# Side-chain swaps in a minibinder against Marinobacter PilZ

The binder covered a face of β-strands and neighbouring loops on the type IV pilus assembly protein PilZ from Marinobacter, a surface mixing nonpolar, polar and charged side chains. The 68-residue design laid its first helix across the strands, with two more helices reaching the margins. All structures and binding effects here were computed, and experiments might show something different.

Target sequence: MGKATSFQTTHARRVNMKPLAAKPNLRNQQRVDVSTDITIEKPDGCCLTCQVSNLSRSGVMLSCDQDTVKQLVPGLKTPAPGHWIEVKTRFSVPVIANQPVTVLADGNIVHMRRIARDEFQIGIQFCEFEGNGFDYVDRYVAKLLSDARNPSSEAH

Starting binder: SEDDEEFNEEFMFLIFEIRELIEGEGASKEEVIELVREYVAEIEKRNPDIAKRVLREALEYVDAYFSQ

Predicted starting complex, target first:
């Protein structure tokens, strides 16, 4: 059973990574359309307010004008592997009706794309939540996905 | 355009997944490419007009990730 058997871990990783399921279920990437403000703290400590357009359990997509994106993404160069832009984020989610909770999360700007003359999209991936922040985001996203799937379920 | 908006959303959140697979699981380039192809196959069922573009740009993104 020589060294080929001792390399079982490498083959097991490849087998474990093989897509045996009919459809991948990427729950953390399930996204919802939202329109809410987010405060971004740049590495230099300066803060900006941007508009969230999509939210998932793993991150947000922002819509920004050119002046805002120049402050977030120096040189207007989309970040690349090894060159992410670390940020801190603060936003509110309405976990309880009329009682929004504040979410604080560290994240990285991982992508930027121009979509119109003065409109850019920026992706921030969350990497660390303070306190119960992930639970609040998880519950909010789950609620919005459920509402979209069953718009009349609440009454009947 | 609506295809451009859908492409941007699909690609943005696919990048999030690629990063999680590499940084969270230590996946090899081949394993990441296989996941990308499976992800794009699912997109093709829902929105075939953008699937080719998502695949092309995601494979370029993965190449850049592993070439650093």
């Amino acid at each position: 059973m020589g060294k080929a058997t001792s390399f079982q871990t490498t083959h097991a990783r490849r087998v474990n990574m093989k897509p045996l399921a009919a459809k991948p279920n990427l729950r953390n990437q399930q996204r919802v359309d939202v329109s809410t403000d987010i405060t971004i703290e740049k590495p230099d400590g300066c803060c900006l307010t941007c508009q969230v357009s999509n939210l998932s359990r793993s991150g947000v997509m922002l819509s920004c004008d050119q002046d805002t994106v120049k402050q977030l993404v120096p040189g207007l160069k989309t970040p690349a592997p090894g060159h992410w832009i670390e940020v801190k984020t603060r936003f509110s989610v309405p976990v309880i009706a009329n009682q929004p909770v504040t979410v604080l999360a560290d994240g990285n700007i991982v992508h930027m794309r121009r979509i119109a003359r003065d409109e850019f999209q920026i992706g921030i991936q969350f990497c660390e939540f303070e306190g119960n922040g992930f639970d609040y985001v998880d519950r909010y996203v789950a609620k919005l996905l459920s509402d979209a799937r069953n718009p009349s379920s609440e009454a009947h | 355009s609506e295809d451009d908006e859908e492409f941007n959303e699909e690609f943005m959140f696919l990048i999030f997944e690629i990063r999680e697979l590499i940084e969270g699981e230590g996946a090899s380039k081949e394993e990441v490419i296989e996941l990308v192809r499976e992800y794009v196959a699912e997109i093709e069922k829902r929105n075939p007009d953008i699937a080719k573009r998502v695949l092309r740009e995601a494979l370029e993104y993965v190449d850049a990730y592993f070439s650093q």

Each variant was built on the best design so far, called the reference, initially the starting binder. Swapped residues belong to the binder, and the residues they touched belong to the target.

## F11S, G26D and K45W

The swaps were F to S at position 11, G to D at position 26 and K to W at position 45. F11 grazed target H111 and R113; the others had no lasting contact. Compared with the reference, they produced much looser predicted binding. The variant could not be placed reliably, which those sparse contacts did not explain.

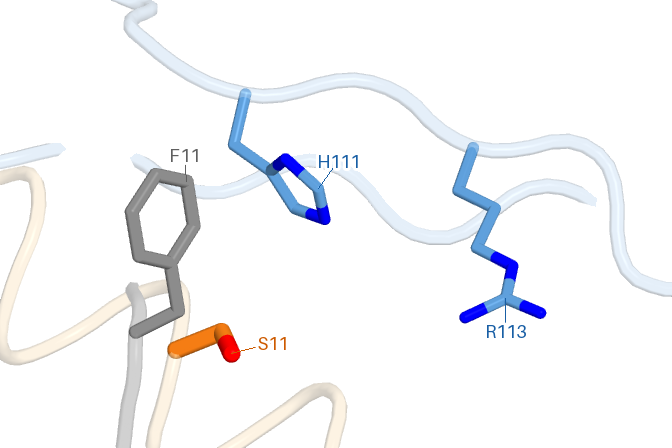
F11S beside target H111 and R113, with the old side chain gray, the new one orange and target residues blue. These views use one predicted model apiece and draw its polar contacts as dashes; the discussion ignores those that don't recur across predictions.

## F13E and F16M

This variant combined F to E at position 13 with F to M at position 16. F13 lay against target R31, N54, S56 and M61, and F16 against G59, V110 and G123 through Q125. Incorporating both was predicted to reduce affinity sharply. No dependable pose emerged, plausibly because burying glutamate's charge in place of a ring was costly.

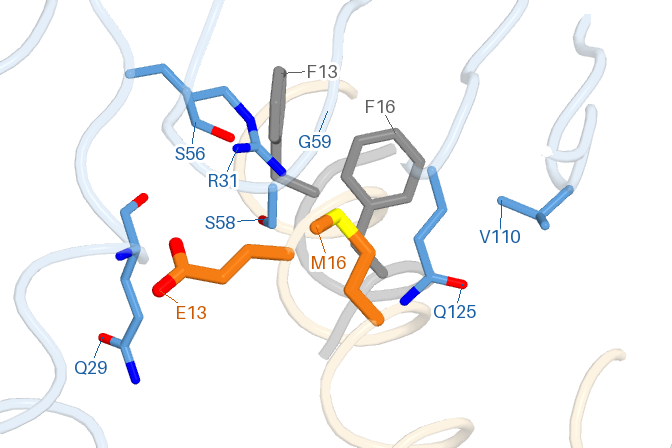
F13E and F16M with target R31, S56, G59, V110 and Q125.

## M12F, E17D and Y61F

The changes were M to F at position 12, E to D at position 17 and Y to F at position 61. M12 touched target M61, H111 and Q121 through G123, E17 hydrogen-bonded to Q29, and Y61 brushed W84. With these in place, predicted binding rose, and this became the reference.

In a shifted pose, F12 kept methionine's partners and added R113, D17 met R27, and F61 settled against W84. Binder R19 gained a hydrogen bond to target N108. Fuller aromatic packing may have helped, though no swap was isolated.

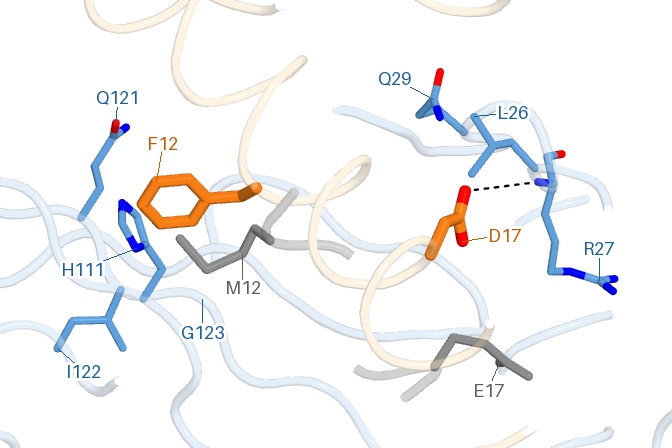
M12F and E17D with target R27, Q29, H111, Q121 and G123.

## F11Q, F16V and E57Q

This variant carried F to Q at position 11, F to V at position 16 and E to Q at position 57. F11 touched target H111, F16 filled the site around G59 and V110, and E57 paired with R113. Relative to the reference, the swaps made the modelled interaction much weaker. The pose moved: Q11 still met H111, Q57 lost the salt bridge, and V16 reached only Q125. Short, branched valine probably filled the site poorly.

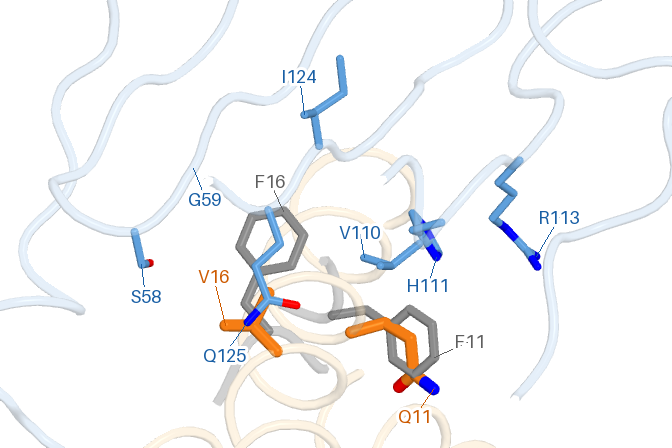
F16V and F11Q with target G59, V110, H111 and Q125.

## F11T and R53W

Here F to T at position 11 accompanied R to W at position 53. F11 rested on target H111, and R53 sat near the similarly charged R113. The pair produced roughly equivalent predicted binding and was not kept. T11 only skimmed H111 and R113, while W53 found no steady partner. Either both positions mattered little, or reduced repulsion offset lost packing.

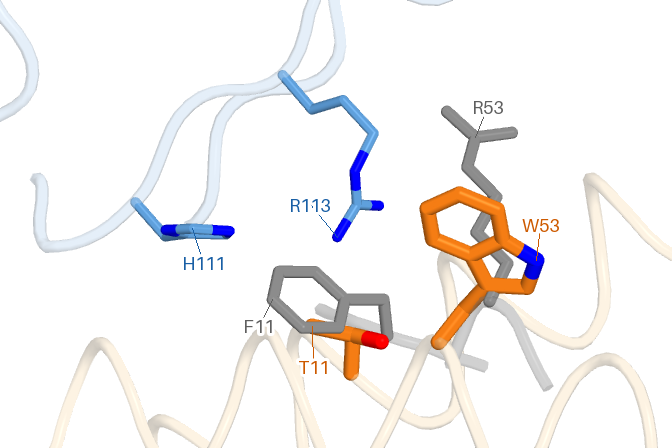
F11T and R53W with target H111 and R113.

## F16R, E20P and E25L

The swaps were F to R at position 16, E to P at position 20 and E to L at position 25. F16 lay between target G59 and Q125, E20 grazed Q125, and E25 had no stable contact. Incorporating them greatly reduced predicted affinity and left the pose uncertain. A buried charge and a proline within the helix were both plausible causes.

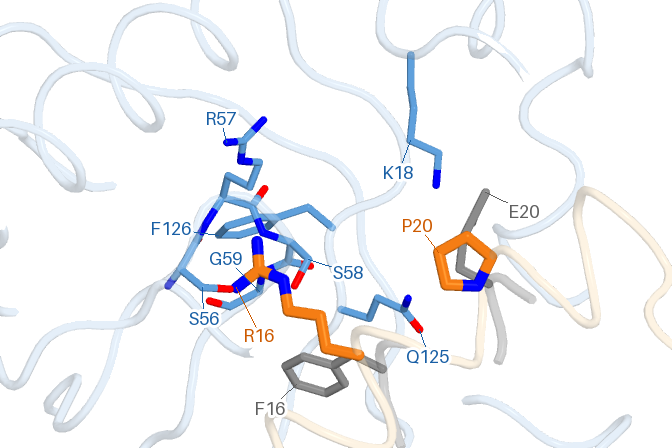
F16R and E20P overlaid on the reference pose, near target S58, G59 and Q125.

## S1E, F13E and R19M

This variant joined S to E at position 1, F to E at position 13 and R to M at position 19. S1 brushed target I115, F13 covered the patch around V60 and M61, and R19 hydrogen-bonded to N108 and Q125. With these in place, computed binding fell steeply, and no reliable pose remained. Glutamate at 13 was again a suspect, as was losing arginine's hydrogen bonds.

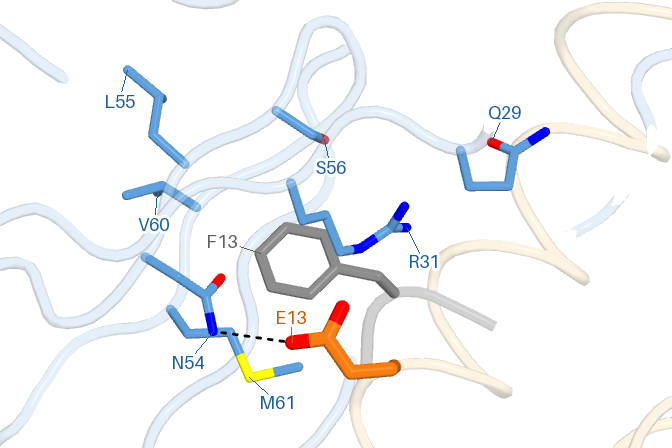
F13E with target R31, N54, S56, V60 and M61.

## E9M and F13N

Here E to M at position 9 came with F to N at position 13. E9 hydrogen-bonded to target N54, and both old residues touched M61. The swaps made the predicted interaction far weaker than the reference's, with no trustworthy placement. Even an uncharged polar residue may have been a poor substitute for F13, although the loss of E9 could also account for this.

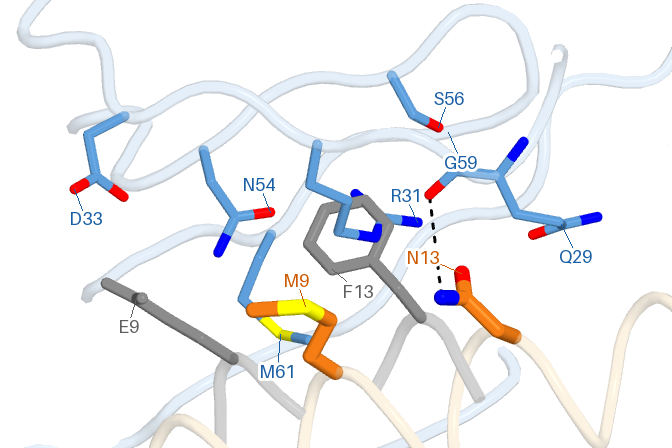
F13N and E9M with target R31, D33, N54 and M61.

## N8S and R19S

The swaps were N to S at position 8 and R to S at position 19. N8 hydrogen-bonded to target R113 and Q121; R19 bonded to N108 and Q125 while lying against W84 and V110. Together they produced much looser modelled binding and an unresolved pose. Serine was probably too short to replace arginine's packing and polar contacts.

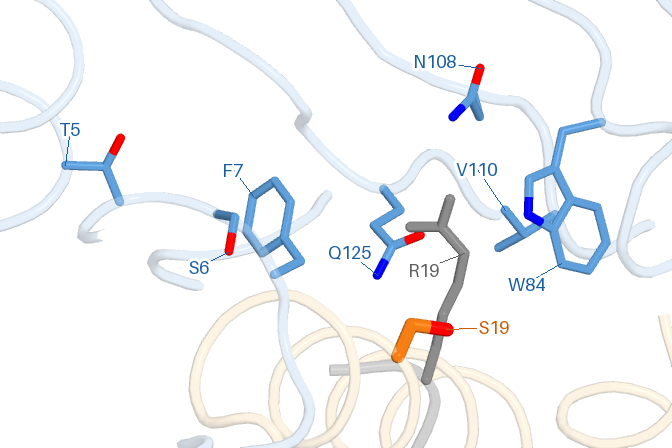
R19S with target W84, N108, V110 and Q125.

## E10W, L21I and A64R

This variant introduced E to W at position 10, L to I at position 21 and A to R at position 64. E10 formed a salt bridge with target R31, L21 touched P24, and A64 touched P81. Incorporating them was expected to reduce affinity severely. Losing the charge pair may have contributed, but without a credible pose the cause stayed open.

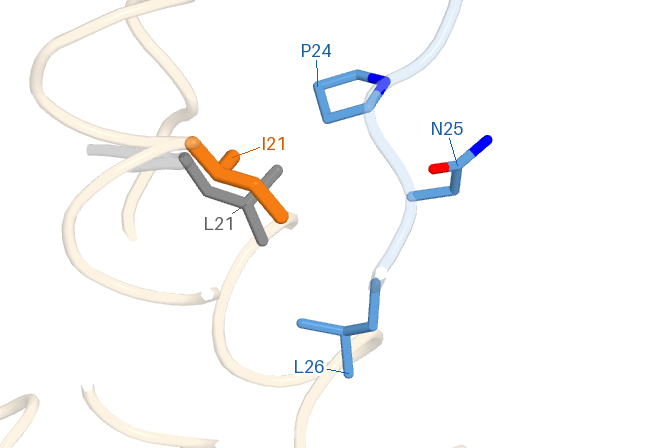
L21I overlaid on the reference pose, beside target P24, N25 and L26.

## E9D, F12L and R46V

The changes were E to D at position 9, F to L at position 12 and R to V at position 46. E9 touched target N54 and M61, F12 spanned M61, H111, R113 and Q121 through G123, and R46 grazed Q29. With these in place, predicted binding fell. The binder shifted, and D9 kept the N54 hydrogen bond but left M61 for R31. L12 retained only M61, H111 and G123, suggesting that leucine underfilled the site.

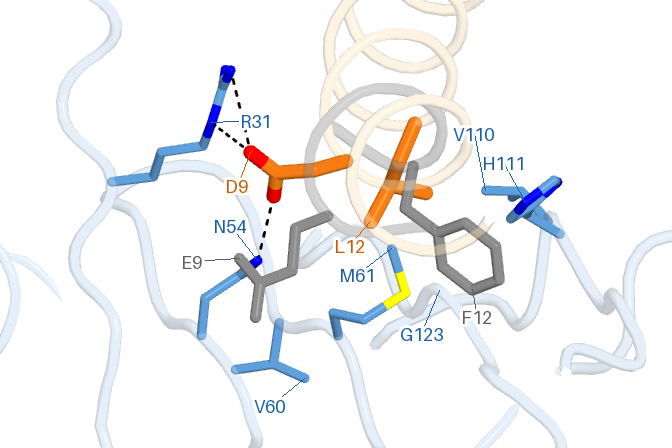
F12L and E9D with target R31, N54, M61, H111 and G123.

## D4Q, E9D and F16Y

This variant combined D to Q at position 4, E to D at position 9 and F to Y at position 16. D4 touched target I115, E9 bonded to N54, and F16 lay against G59, V60 and V110. The swaps made the computed interaction much weaker, with no clear binding mode. Since D9 had appeared in a milder loss, suspicion fell on Q4 or a poorly accommodated tyrosine hydroxyl.

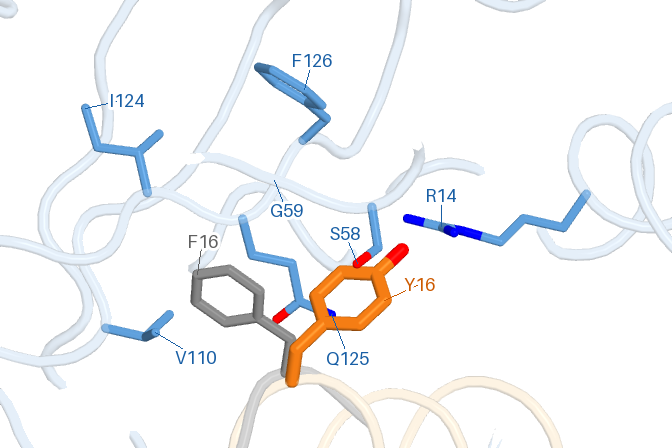
F16Y overlaid on the reference pose, among target G59, V110, I124 and Q125.

## N8S and A64E

Here N to S at position 8 was paired with A to E at position 64. N8 hydrogen-bonded to target R113 and Q121, and A64 rested on P81. The pair produced tighter predicted binding, and this variant became the reference.

S8 kept both hydrogen bonds and added contact with M61, while E64 stayed on P81. Binder D4 replaced E57 as the salt-bridge partner of target R113. The smaller serine may have let the helix seat better, though E64 could share the credit. The result also pointed to position 19 as the source of the earlier double-serine loss.

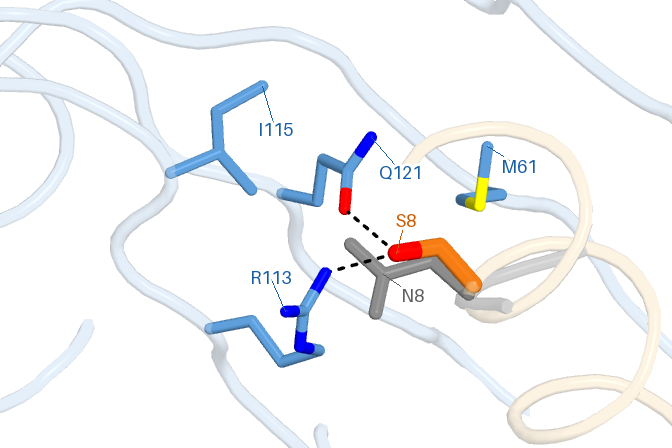
N8S with target M61, R113, I115 and Q121.

## E9Q and Y39F

The swaps were E to Q at position 9 and Y to F at position 39. E9 lay against target R31 and M61 and bonded to N54, near the acidic D33; Y39 bonded to Q29. Incorporating both greatly reduced predicted affinity, leaving no reliable pose. Removing tyrosine's hydroxyl or the negative charge beside R31 may have outweighed any relief of repulsion from D33.

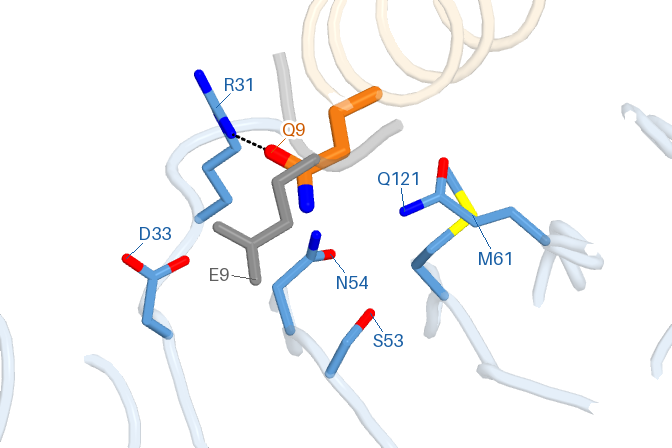
E9Q with target R31, D33, N54 and M61.

## E9Q and F16P

This variant paired E to Q at position 9 with F to P at position 16. E9 touched target R31, N54 and M61, while F16 covered S58 through V60, V110 and G123 through Q125. With both in place, modelled binding fell. In a shifted pose, Q9 touched M61 and made a backbone hydrogen bond with R31, and P16 met only S58 and Q125. Lost packing probably hurt, but the contacts did not explain why proline gave a milder loss than several gentler changes.

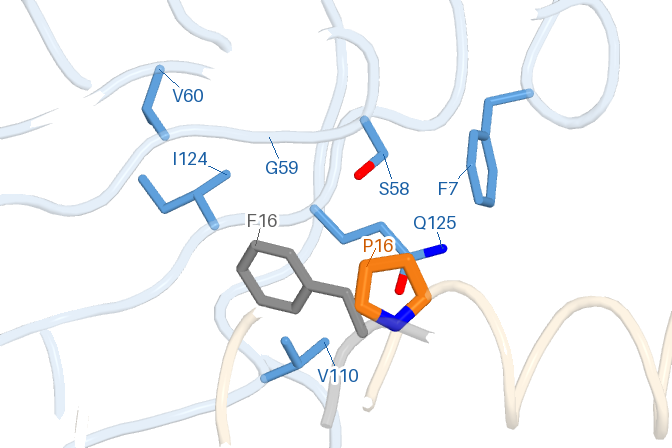
F16P with target S58, G59, V110 and Q125.

## F16M, R19K and L35F

The changes were F to M at position 16, R to K at position 19 and L to F at position 35. F16 filled the site beside target G59, R19 bonded to N108 and Q125, and L35 touched P24 through L26. The swaps made the predicted interaction neither clearly stronger nor weaker, and the reference stayed.

The pose shifted, with M16 touching S58, G59 and Q125, K19 keeping W84, V110 and the Q125 bond, and F35 meeting R27. Methionine and lysine apparently preserved enough of the original chemistry. This implicated E13 in the earlier variant containing M16.

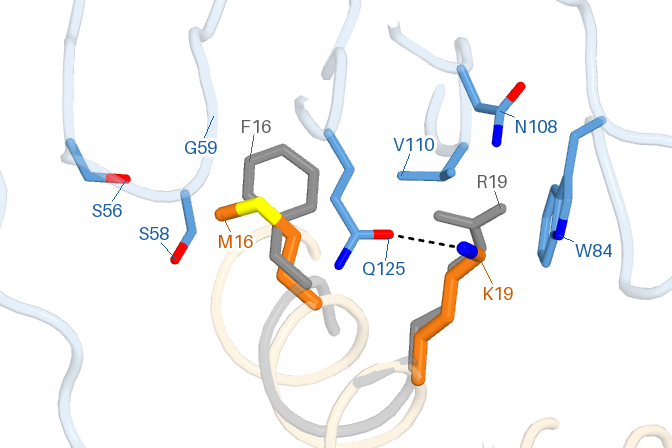
F16M and R19K with target S58, G59, W84, V110 and Q125.

## E9F, L35W and Y39N

This variant carried E to F at position 9, L to W at position 35 and Y to N at position 39. E9 bonded to target N54, L35 lay along P24 through L26, and Y39 bonded to Q29. Compared with the reference, they produced far looser predicted binding and no dependable pose. Lost hydrogen bonds or added bulk could have been responsible.

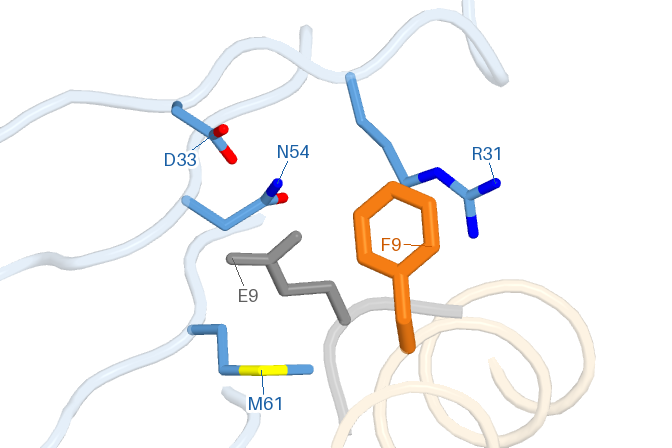
E9F with target R31, D33, N54 and M61.

## The resulting design

The best design came from the N8S and A64E variant, which also carried F12, D17 and F61. It was predicted to bind far better than the start, with a confidently modelled interface.

Final binder: SEDDEEFSEEFFFLIFDIRELIEGEGASKEEVIELVREYVAEIEKRNPDIAKRVLREALEFVDEYFSQ

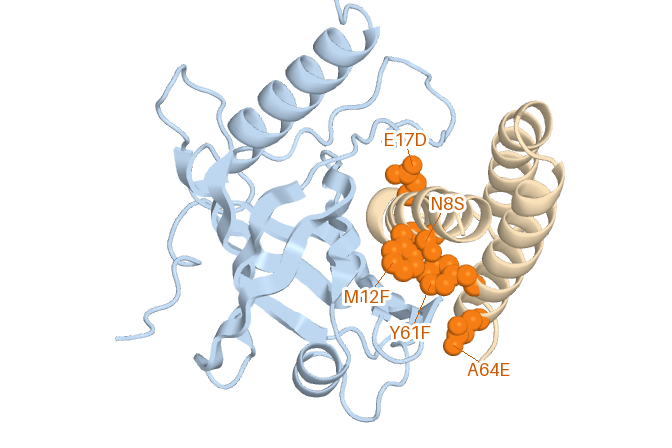
The whole final complex, with the target pale blue, the binder pale orange and side chains that differ from the start as orange spheres.

## What the predictions favored

The predictions favored large nonpolar side chains at binder positions 12, 13 and 16, lying across the target's strands around G59, M61, V110 and G123. Phenylalanine served at all three, and methionine appeared tolerable at 16.

Around that core, they favored a small hydrogen-bonding residue at 8, glutamates at 9 and 10 near target R31, and a long, positively charged side chain at 19 reaching target Q125. The best design also set Y39 against target Q29 and F61 against target W84, while positions 11 and 53 seemed more permissive.

Disfavored variants carried polar residues at 13, leucine at 12, replacements for E9 or Y39, neutral residues at 19, or valine, proline, arginine or tyrosine at 16. Every variant combined swaps, so these preferences for individual positions remained inferences.